The target was an NlpC/P60 family protein from Paenibacillus.

Target sequence: MGTPYKFGSKSGNTKSFDCSSFTQYLFEQAGISIPRSSKEQSTFGTYVPRSELKPGDLVFFYSPVHHVALYIGNGKILHTYGEPGVTINDLNSGWWDEHYTTARRVIKQ

Starting minibinder sequence: MNFYEMWKEIAKKDMKKNKKLAEILVSFVDESAKAKSFYELAKIYRKYVREVKKNSKGEEAQGAYVILQNVAVEVAELKFPDKPPYMSEVFLNQ

Computed backbone of the complex, before any changes:
Amino acid sequence: MGTPYKFGSKSGNTKSFDCSSFTQYLFEQAGISIPRSSKEQSTFGTYVPRSELKPGDLVFFYSPVHHVALYIGNGKILHTYGEPGVTINDLNSGWWDEHYTTARRVIKQ
Amino acid sequence: MNFYEMWKEIAKKDMKKNKKLAEILVSFVDESAKAKSFYELAKIYRKYVREVKKNSKGEEAQGAYVILQNVAVEVAELKFPDKPPYMSEVFLNQ
């Protein structure tokens, strides 16, 4: 999991992910269907104030929105933007902090 | 505003503090629009990943990669909807 490469690539039967198809894949594993694009995902589910983020929440970036990541707790996001594959970044400093737009909760609890 | 013009404007906005990266991304959109096959699009994508790496040492490269990904995926879905199942291998292994 710590390898920032495309998900499941070892066997040659690998899916390629963009940011929003990666979140779709993760939620599909939990039996939950979410929209295809990051823009559509950004209005799906329930709004979450940034101070109330919990693991499993979707976080969105830019205006207009064109990137999405999964919040995994402790100020960290799990996502892909092509190069370098699936990776973990800080939400609360640097580029992702500066470009944060909104968050949504799909999984209730 | 058409799809390609929209992405060029997004690229300029996201890279407003790095004119060189903005120009690289605009060129990428223009070349992607001209791609005649999924394989050609993959080759263009890899070329521009290298151009971004050469021209950025900071966090702004992350934003540039987001644009490259969005455009490559959306052009592929628009122009080559029956894309082969090995798309990611072509993008990553060449």
């Amino acid at each position: 999991m710590g390898t920032p490469y495309k998900f499941g690539s070892k066997s040659g039967n690998t899916k390629s992910f963009d940011c929003s198809s990666f979140t779709q894949y993760l939620f599909e594993q939990a039996g939950i269907s979410i929209p295809r694009s990051s823009k559509e995902q950004s209005t799906f589910g329930t709004y979450v104030p940034r101070s109330e983020l919990k693991p499993g929440d979707l976080v969105f970036f830019y205006s207009p929105v064109h990137h999405v990541a999964l919040y995994i707790g402790n100020g960290k996001i799990l996502h892909t933007y092509g190069e370098p594959g699936v990776t973990i970044n800080d939400l609360n400093s640097g580029w992702w902090d500066e470009h944060y737009t909104t968050a949504r909760r799909v999984i209730k609890q | 505003m058409n799809f390609y013009e929209m992405w060029k404007e997004i690229a300029k906005k996201d890279m407003k503090k790095n004119k060189k990266l903005a120009e690289i991304l605009v060129s990428f959109v223009d070349e992607s629009a001209k791609a005649k096959s999924f394989y050609e699009l993959a080759k263009i994508y890899r070329k521009y990943v290298r151009e971004v790496k050469k021209n950025s040492k900071g966090e702004e490269a992350q934003g540039a990669y987001v644009i490259l990904q969005n455009v490559a995926v959306e052009v592929a879905e628009l122009k080559f909807p029956d894309k082969p199942p090995y798309m990611s291998e072509v993008f990553l292994n060449q």

All structures and outcomes described here were computed by a model, and none was tested in the laboratory.

Round 1 combined the swaps Y45L, E60N and Q69A, and predicted binding was greatly reduced relative to the starting design. Binder Q69, in helix 4, had lain against target D18 and Y81 and hydrogen-bonded to the backbone of target C19 and Y81. Binder E60 had rested on target W95, while Y45 only grazed target G82. The variant could not be placed reliably on the target. All three side chains became smaller, which may have cost contact surface, but no single swap could be blamed.

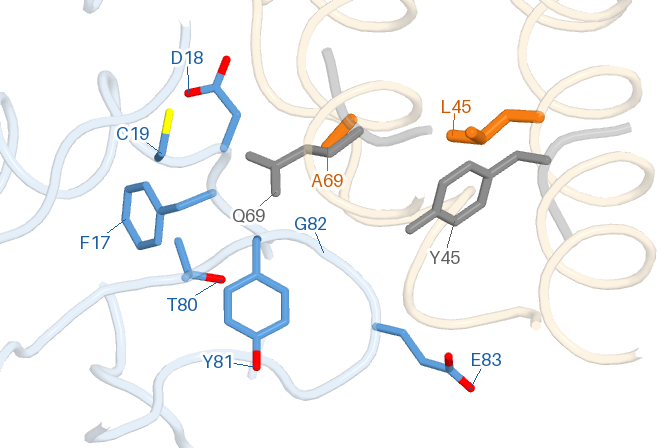
Q69A and Y45L near target F17, D18, C19, Y81 and G82, with old side chains in gray, new ones in orange and target residues in blue. The close-ups each come from a single predicted structure, whose polar contacts are dashed; only those that persist from model to model count as bonds in the text.

In round 2, Q69N, V73T and L92K left predicted binding essentially unchanged, although the binder shifted on the target. The shorter N69 lost the backbone hydrogen bonds but still met target D18 and Y81, and also G82. T73 lay against target D18 as valine had, and binder position 92 made no lasting contact before or after. This hinted that the hydrogen bonds at position 69 were dispensable. The starting design remained the running best.

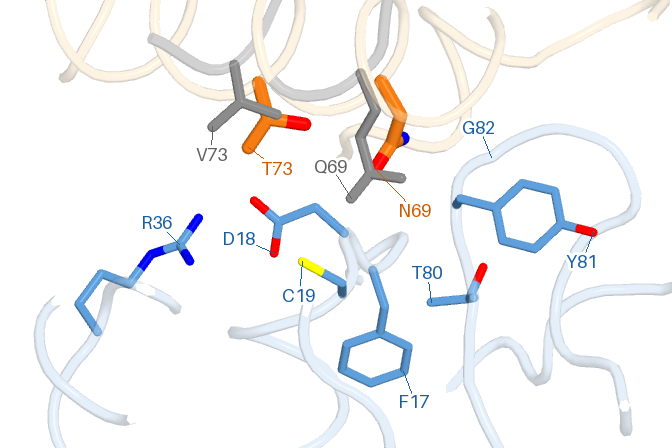
Q69N and V73T beside target D18, C19, Y81 and G82.

Round 3 tried Y65R in helix 4, which was predicted to be damaging. Like tyrosine, the arginine lay against target Y81 and E83, and it added a hydrogen bond to the E83 backbone. Binder E59 gained contacts with target N89 and W96 but left G94, while binder K53 and Q62 lost their packing against target E83 and W96, respectively. A flat aromatic ring probably suited the surface beside Y81 better than a flexible, charged chain.

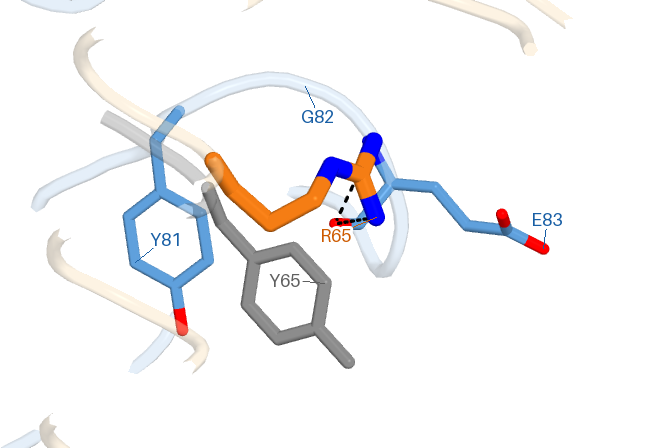
Y65R next to target Y81, G82 and E83.

The swap in round 4, Q62K, was predicted to be tolerated. Binder Q62, in helix 4, had packed against target Y81 and W96 and hydrogen-bonded to N89 and W96. Lysine gave up those bonds but lay along target Y81, W95 and W96, and binder M87 gained backbone hydrogen bonding with target S16. Contact between lysine's methylene groups and the rings may have offset the loss. The swap was not kept.

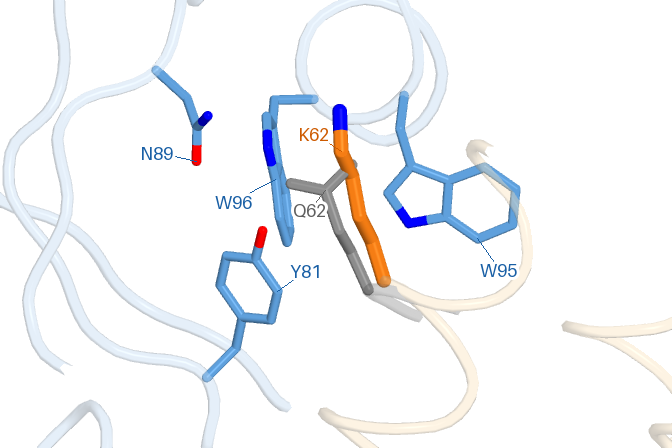
Q62K among target Y81, N89, W95 and W96.

With Q69M in round 5, predicted affinity increased. Methionine kept the packing against target D18 and Y81 without glutamine's backbone hydrogen bonds, and binder S88 drew away from target S16. A buried amide must repay the cost of shedding its water, whereas methionine can fill a similar space with little such penalty. That could explain why a long, nonpolar side chain did well here. This design became the running best.

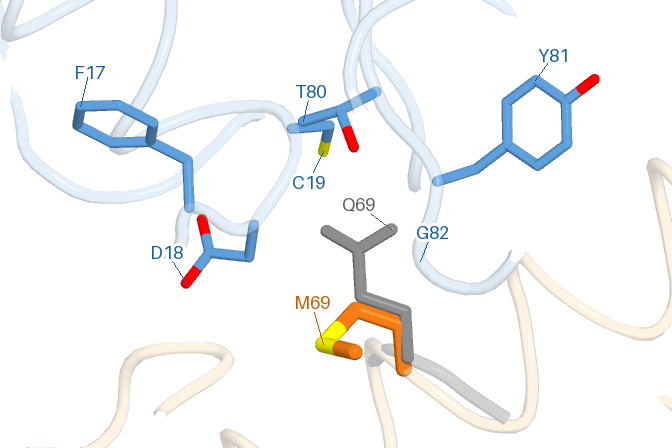
Q69M beside target F17, D18, C19 and Y81.

Round 6 added V66I, P85K and S88A, and the variant was predicted to bind more tightly. In helix 4, I66 kept valine's contacts with target H67, Y81 and W96 and also reached Y62, plausibly filling this aromatic pocket more fully. In helix 5, A88 settled against target S16 and F17, where serine had only brushed S16. Binder position 85 stayed at the fringe, near target R36. Elsewhere, binder K53 lost its packing on target E83, and E59 traded contacts with target G94 and the W95 backbone for ones with S93 and W96. The three swaps shared the credit, and all were carried forward.

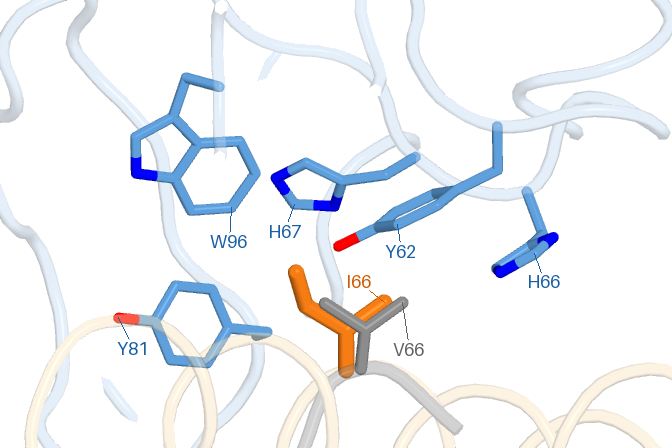
V66I among target Y62, H66, H67, Y81 and W96.

Round 7 placed Y65R on this new running best, and predicted affinity decreased sharply. Arginine again touched target Y81 and E83 and hydrogen-bonded to the E83 backbone. Binder L92 gained contact with target S16, but binder V49, in helix 3, came away from target E83. The added hydrogen bond apparently could not make up for the missing ring.

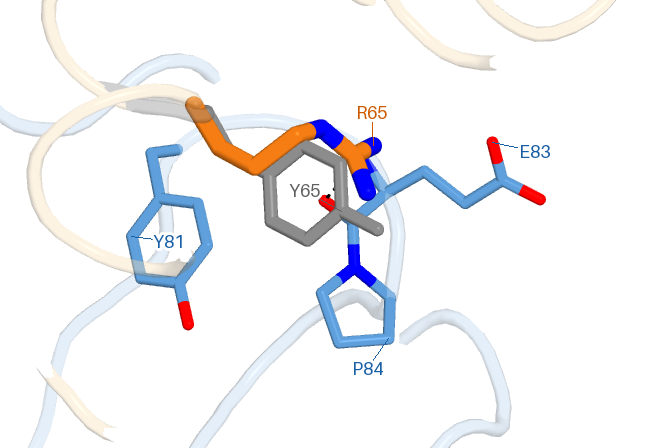
Y65R near target Y81, E83 and P84.

E59Y, N70K and E89T, tested together in round 8, were predicted to destabilize the complex severely. Binder E59 had hydrogen-bonded to target S93 and rested against W95 and W96, and N70 had hydrogen-bonded to the backbone of target H66. Binder E89 had scarcely reached target S16. No dependable binding arrangement emerged. Larger side chains at the two helix 4 positions may have fitted poorly, but their effects could not be separated.

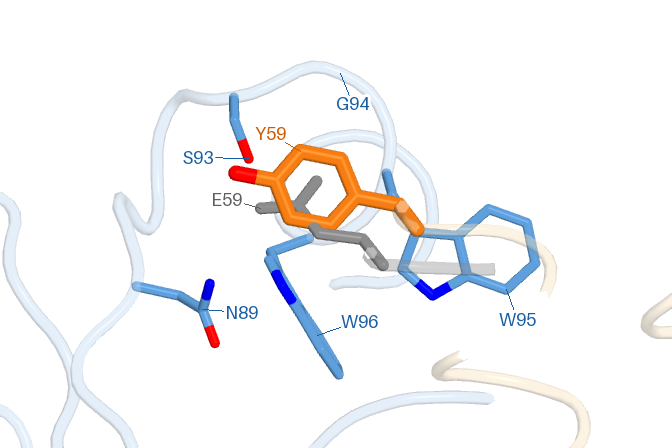
E59Y beside target N89, S93, G94, W95 and W96.

Predicted binding was about the same after D14E in round 9. In helix 1, glutamate preserved aspartate's packing against target Y62 and its hydrogen bond to H66, so either acid seemed able to serve. Binder I10 lost contact with target H66, and the salt bridge from binder E77 to target R36 disappeared, with no clear net cost. D14 was retained.

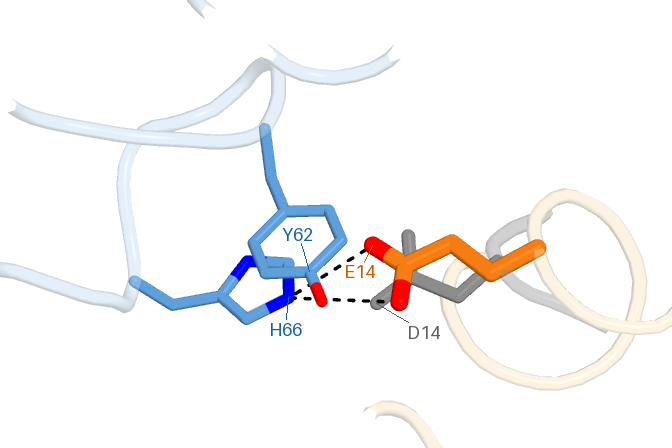
D14E next to target Y62 and H66.

Round 10 introduced N93Y, and the design was predicted to bind more weakly. Binder N93, in a loop near the C-terminus, had no persistent partner, whereas tyrosine lay against target S16. The contacts did not explain the decline, and an extra contact was evidently no guarantee of a gain.

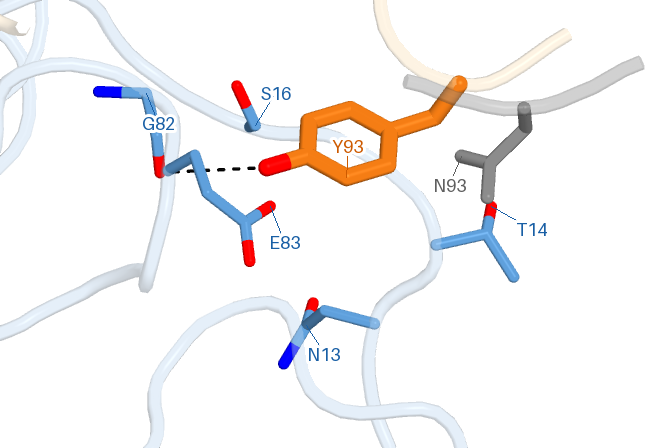
N93Y near target T14, S16, G82 and E83.

M15F, the swap in round 11, was predicted to be advantageous. Both side chains at this binder loop position rested on target W95, but a rigid phenyl ring may have matched the broad indole better than flexible methionine did. Farther away, binder Y45 and E59 formed hydrogen bonds to the backbone of target E83 and W95, respectively. Binder M87 met target F17, while Y65 lost contact with target E83. F15 joined the running best.

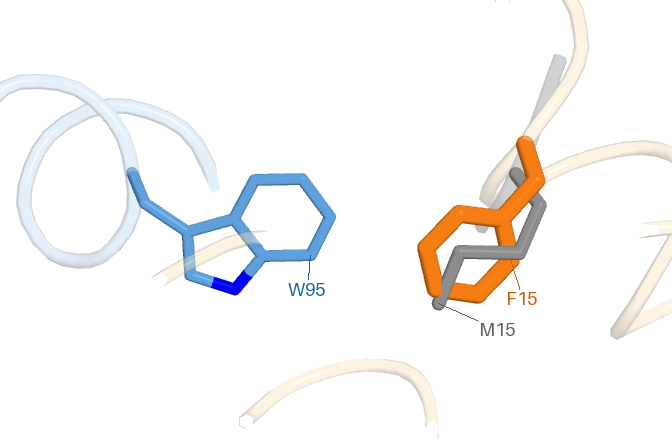
M15F against target W95.

In round 12, Y65R was applied to the F15 design, and predicted binding was greatly reduced. Arginine stayed against target Y81 and this time formed a salt bridge with E83. However, binder Y45 lost both its packing on target F17 and its hydrogen bond to the E83 backbone, and binder V49 left E83. Even a complementary charge did not appear to replace the tyrosine.

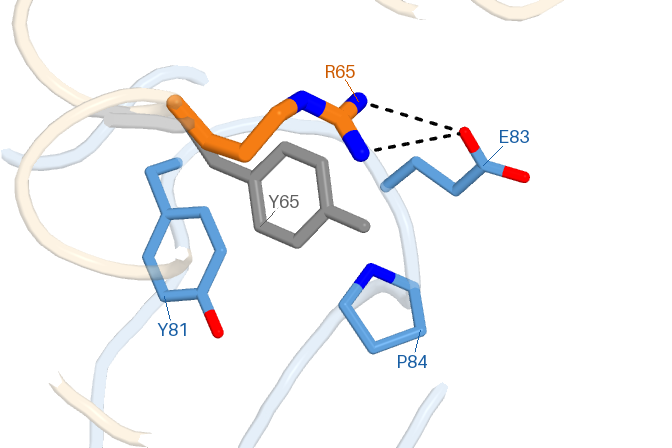
Y65R beside target Y81, E83 and P84.

Round 13 tested A35S, which was predicted to be tolerated. Neither alanine nor serine at this binder loop position engaged the target, consistent with a small change away from the interface having little effect. It was not adopted.

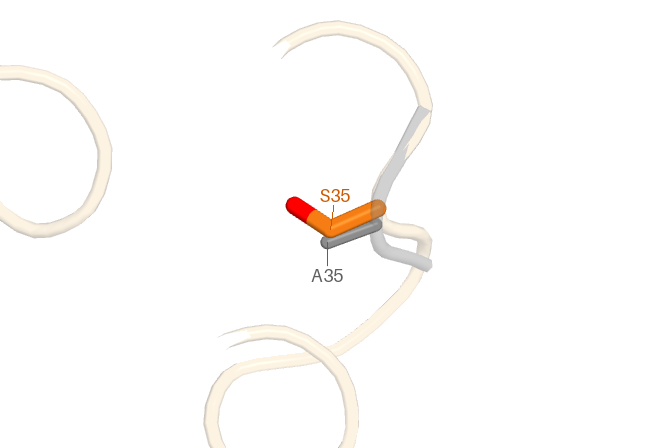
A35S, with no target residue close enough to be drawn.

Round 14 brought together D14E, E40D and Y65R, and predicted affinity decreased steeply. Binder E14 kept the contacts with target Y62 and H66, and position 40 remained off the interface. R65 lay on target Y81 and hydrogen-bonded to the E83 backbone. New contacts appeared at target H66 and S16, but binder Y45 and V49 lost the same partners as in round 12. Y65R was the likeliest cause, since it had caused a large predicted loss on its own.

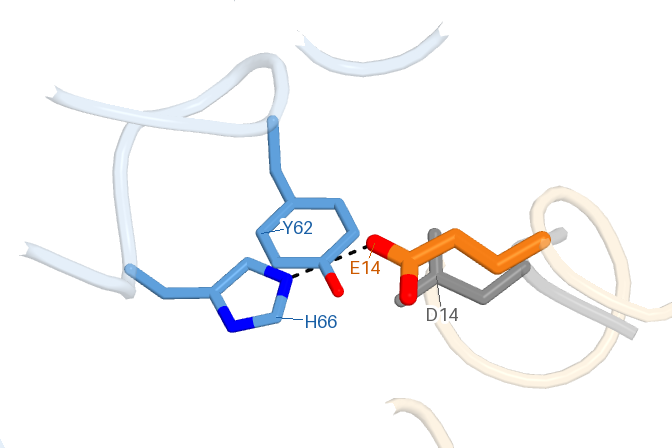
D14E near target Y62 and H66.

The round 15 swaps, D14A, A72Y and L92F, were predicted to be severely damaging. Alanine removed the binder carboxylate that had hydrogen-bonded to target H66. Binder A72 had just brushed target F17, and L92 had by now nestled against target F17, G82 and E83. The model found no convincing placement for the variant. The lost hydrogen bond or crowding by the new rings near F17 could have been responsible.

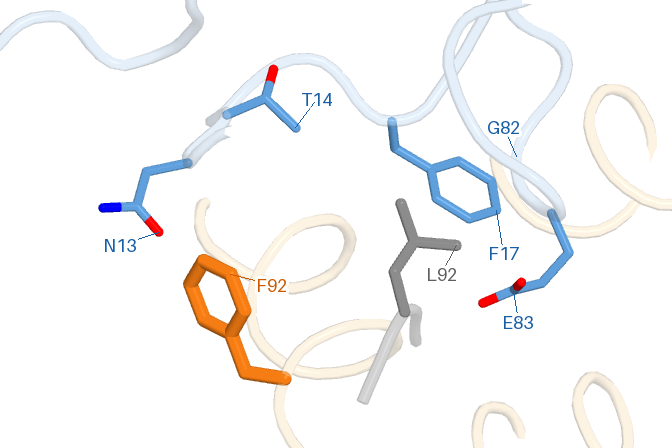
L92F, with the variant laid onto the earlier design's pose, near target F17, G82 and E83.

With K43R, Y65R and F80Y in round 16, the binder was predicted to bind much more weakly. Binder positions 43 and 80 had no regular contact with the target in either form. R65 again met target Y81 and E83 and bonded to the E83 backbone, while binder Y45 and V49 lost their hold on target F17 and E83. The conservative companion swaps did not rescue the arginine.

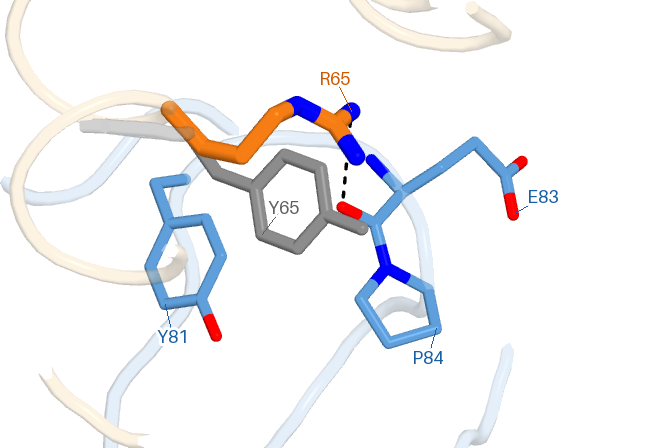
Y65R alongside target Y81, E83 and P84.

Round 17 changed only the binder's P84A, which was predicted to destabilize the complex greatly. Neither side chain at this helix 5 position made sustained contact with the target. Nevertheless, binder A88 and L92 gained contact with target S16 and F91 with target G82, while the Y45 and V49 contacts with target F17 and E83 vanished. Proline restricts the backbone, so it may have held helix 5 in a favorable position.

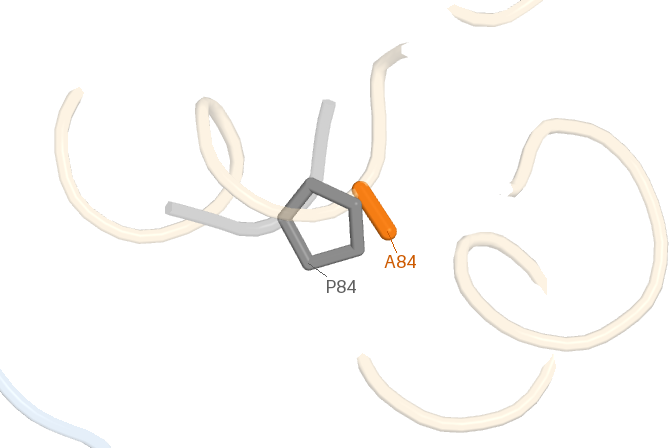
Binder P84A, with no target residue near enough to show.

In round 18, D14E, A35S and P84A together left predicted binding greatly reduced. Binder E14 maintained the contacts with target Y62 and H66, and positions 35 and 84 stayed clear of the target. Binder A88, F91 and Q94 made new contacts around target S16 and G82, and the same Y45 and V49 contacts were lost. The first two swaps had each been tolerated alone, which pointed to the missing proline.

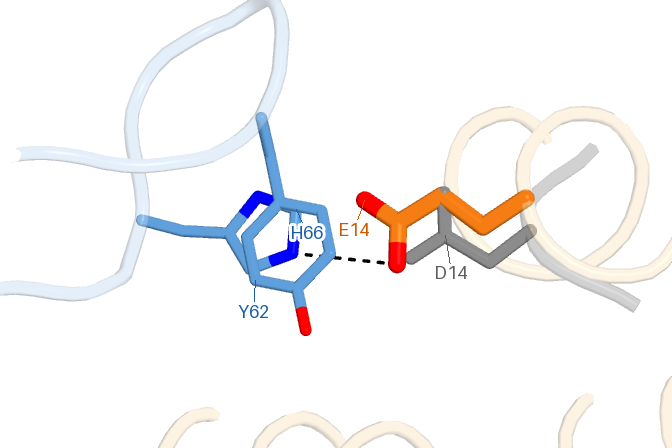
D14E beside target Y62 and H66.

Round 19 tried E89Q in helix 5, and predicted affinity decreased sharply. Neither glutamate nor glutamine had a steady target partner, yet the binder shifted, and its Y45 and V49 again parted from target F17 and E83. Removing a negative charge might have altered longer-range attraction or the helix itself, but direct contacts at position 89 offered no explanation.

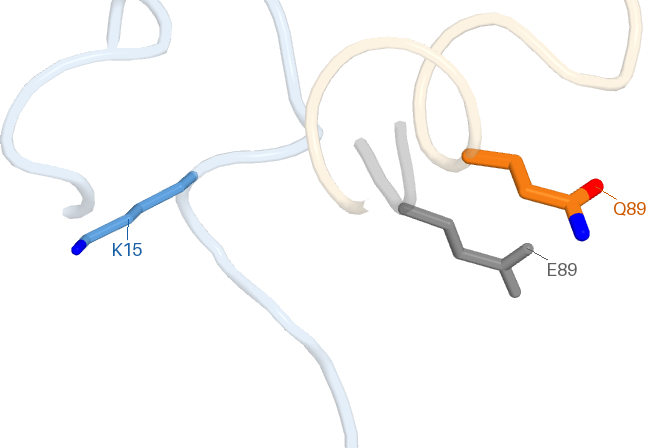
E89Q near target K15.

The best design overall came from round 11. It carried M15F, V66I, Q69M, P85K and S88A, had a confidently modelled interface, and was predicted to bind far more tightly than the starting design.

Final sequence: MNFYEMWKEIAKKDFKKNKKLAEILVSFVDESAKAKSFYELAKIYRKYVREVKKNSKGEEAQGAYIILMNVAVEVAELKFPDKPKYMAEVFLNQ

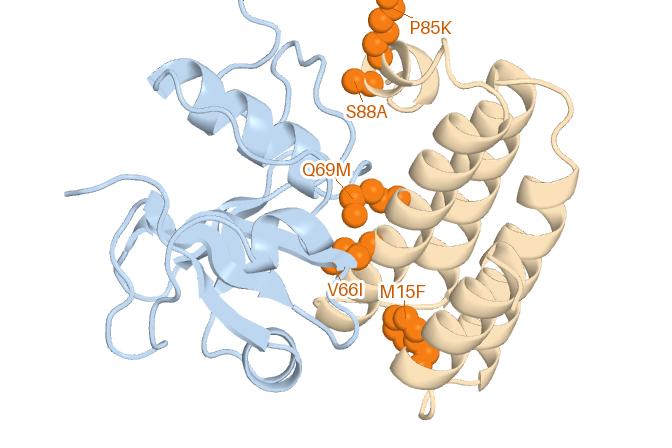
The whole final complex, with the target in pale blue, the binder in pale orange and the side chains that differ from the start as orange spheres.

For this target, the predictions favored a largely nonpolar core on binder helix 4: tyrosine at 65 against target Y81, methionine at 69 against target F17, D18, C19 and Y81, and isoleucine at 66, though that swap was never tested alone. They also favored an aromatic ring at binder position 15 against target W95. Binder position 14 accepted either acid facing target H66, and 62 accepted glutamine or lysine beside target Y81 and W96. Binder E59, N70 and E77 supplied polar contacts with target S93, H66 and R36, respectively, although their individual value remained unresolved.

The favored arrangement also surrounded target F17 with binder Y45, V73, M87, A88, F91 and L92, and held Y45 and V49 against target E83. Loss of the Y45 and V49 contacts repeatedly accompanied large predicted declines, whether as cause or symptom. The predictions argued against arginine at binder position 65, tyrosine at 93, alanine in place of P84 and glutamine in place of E89, even though P84 and E89 had no lasting contact with the target in the best design.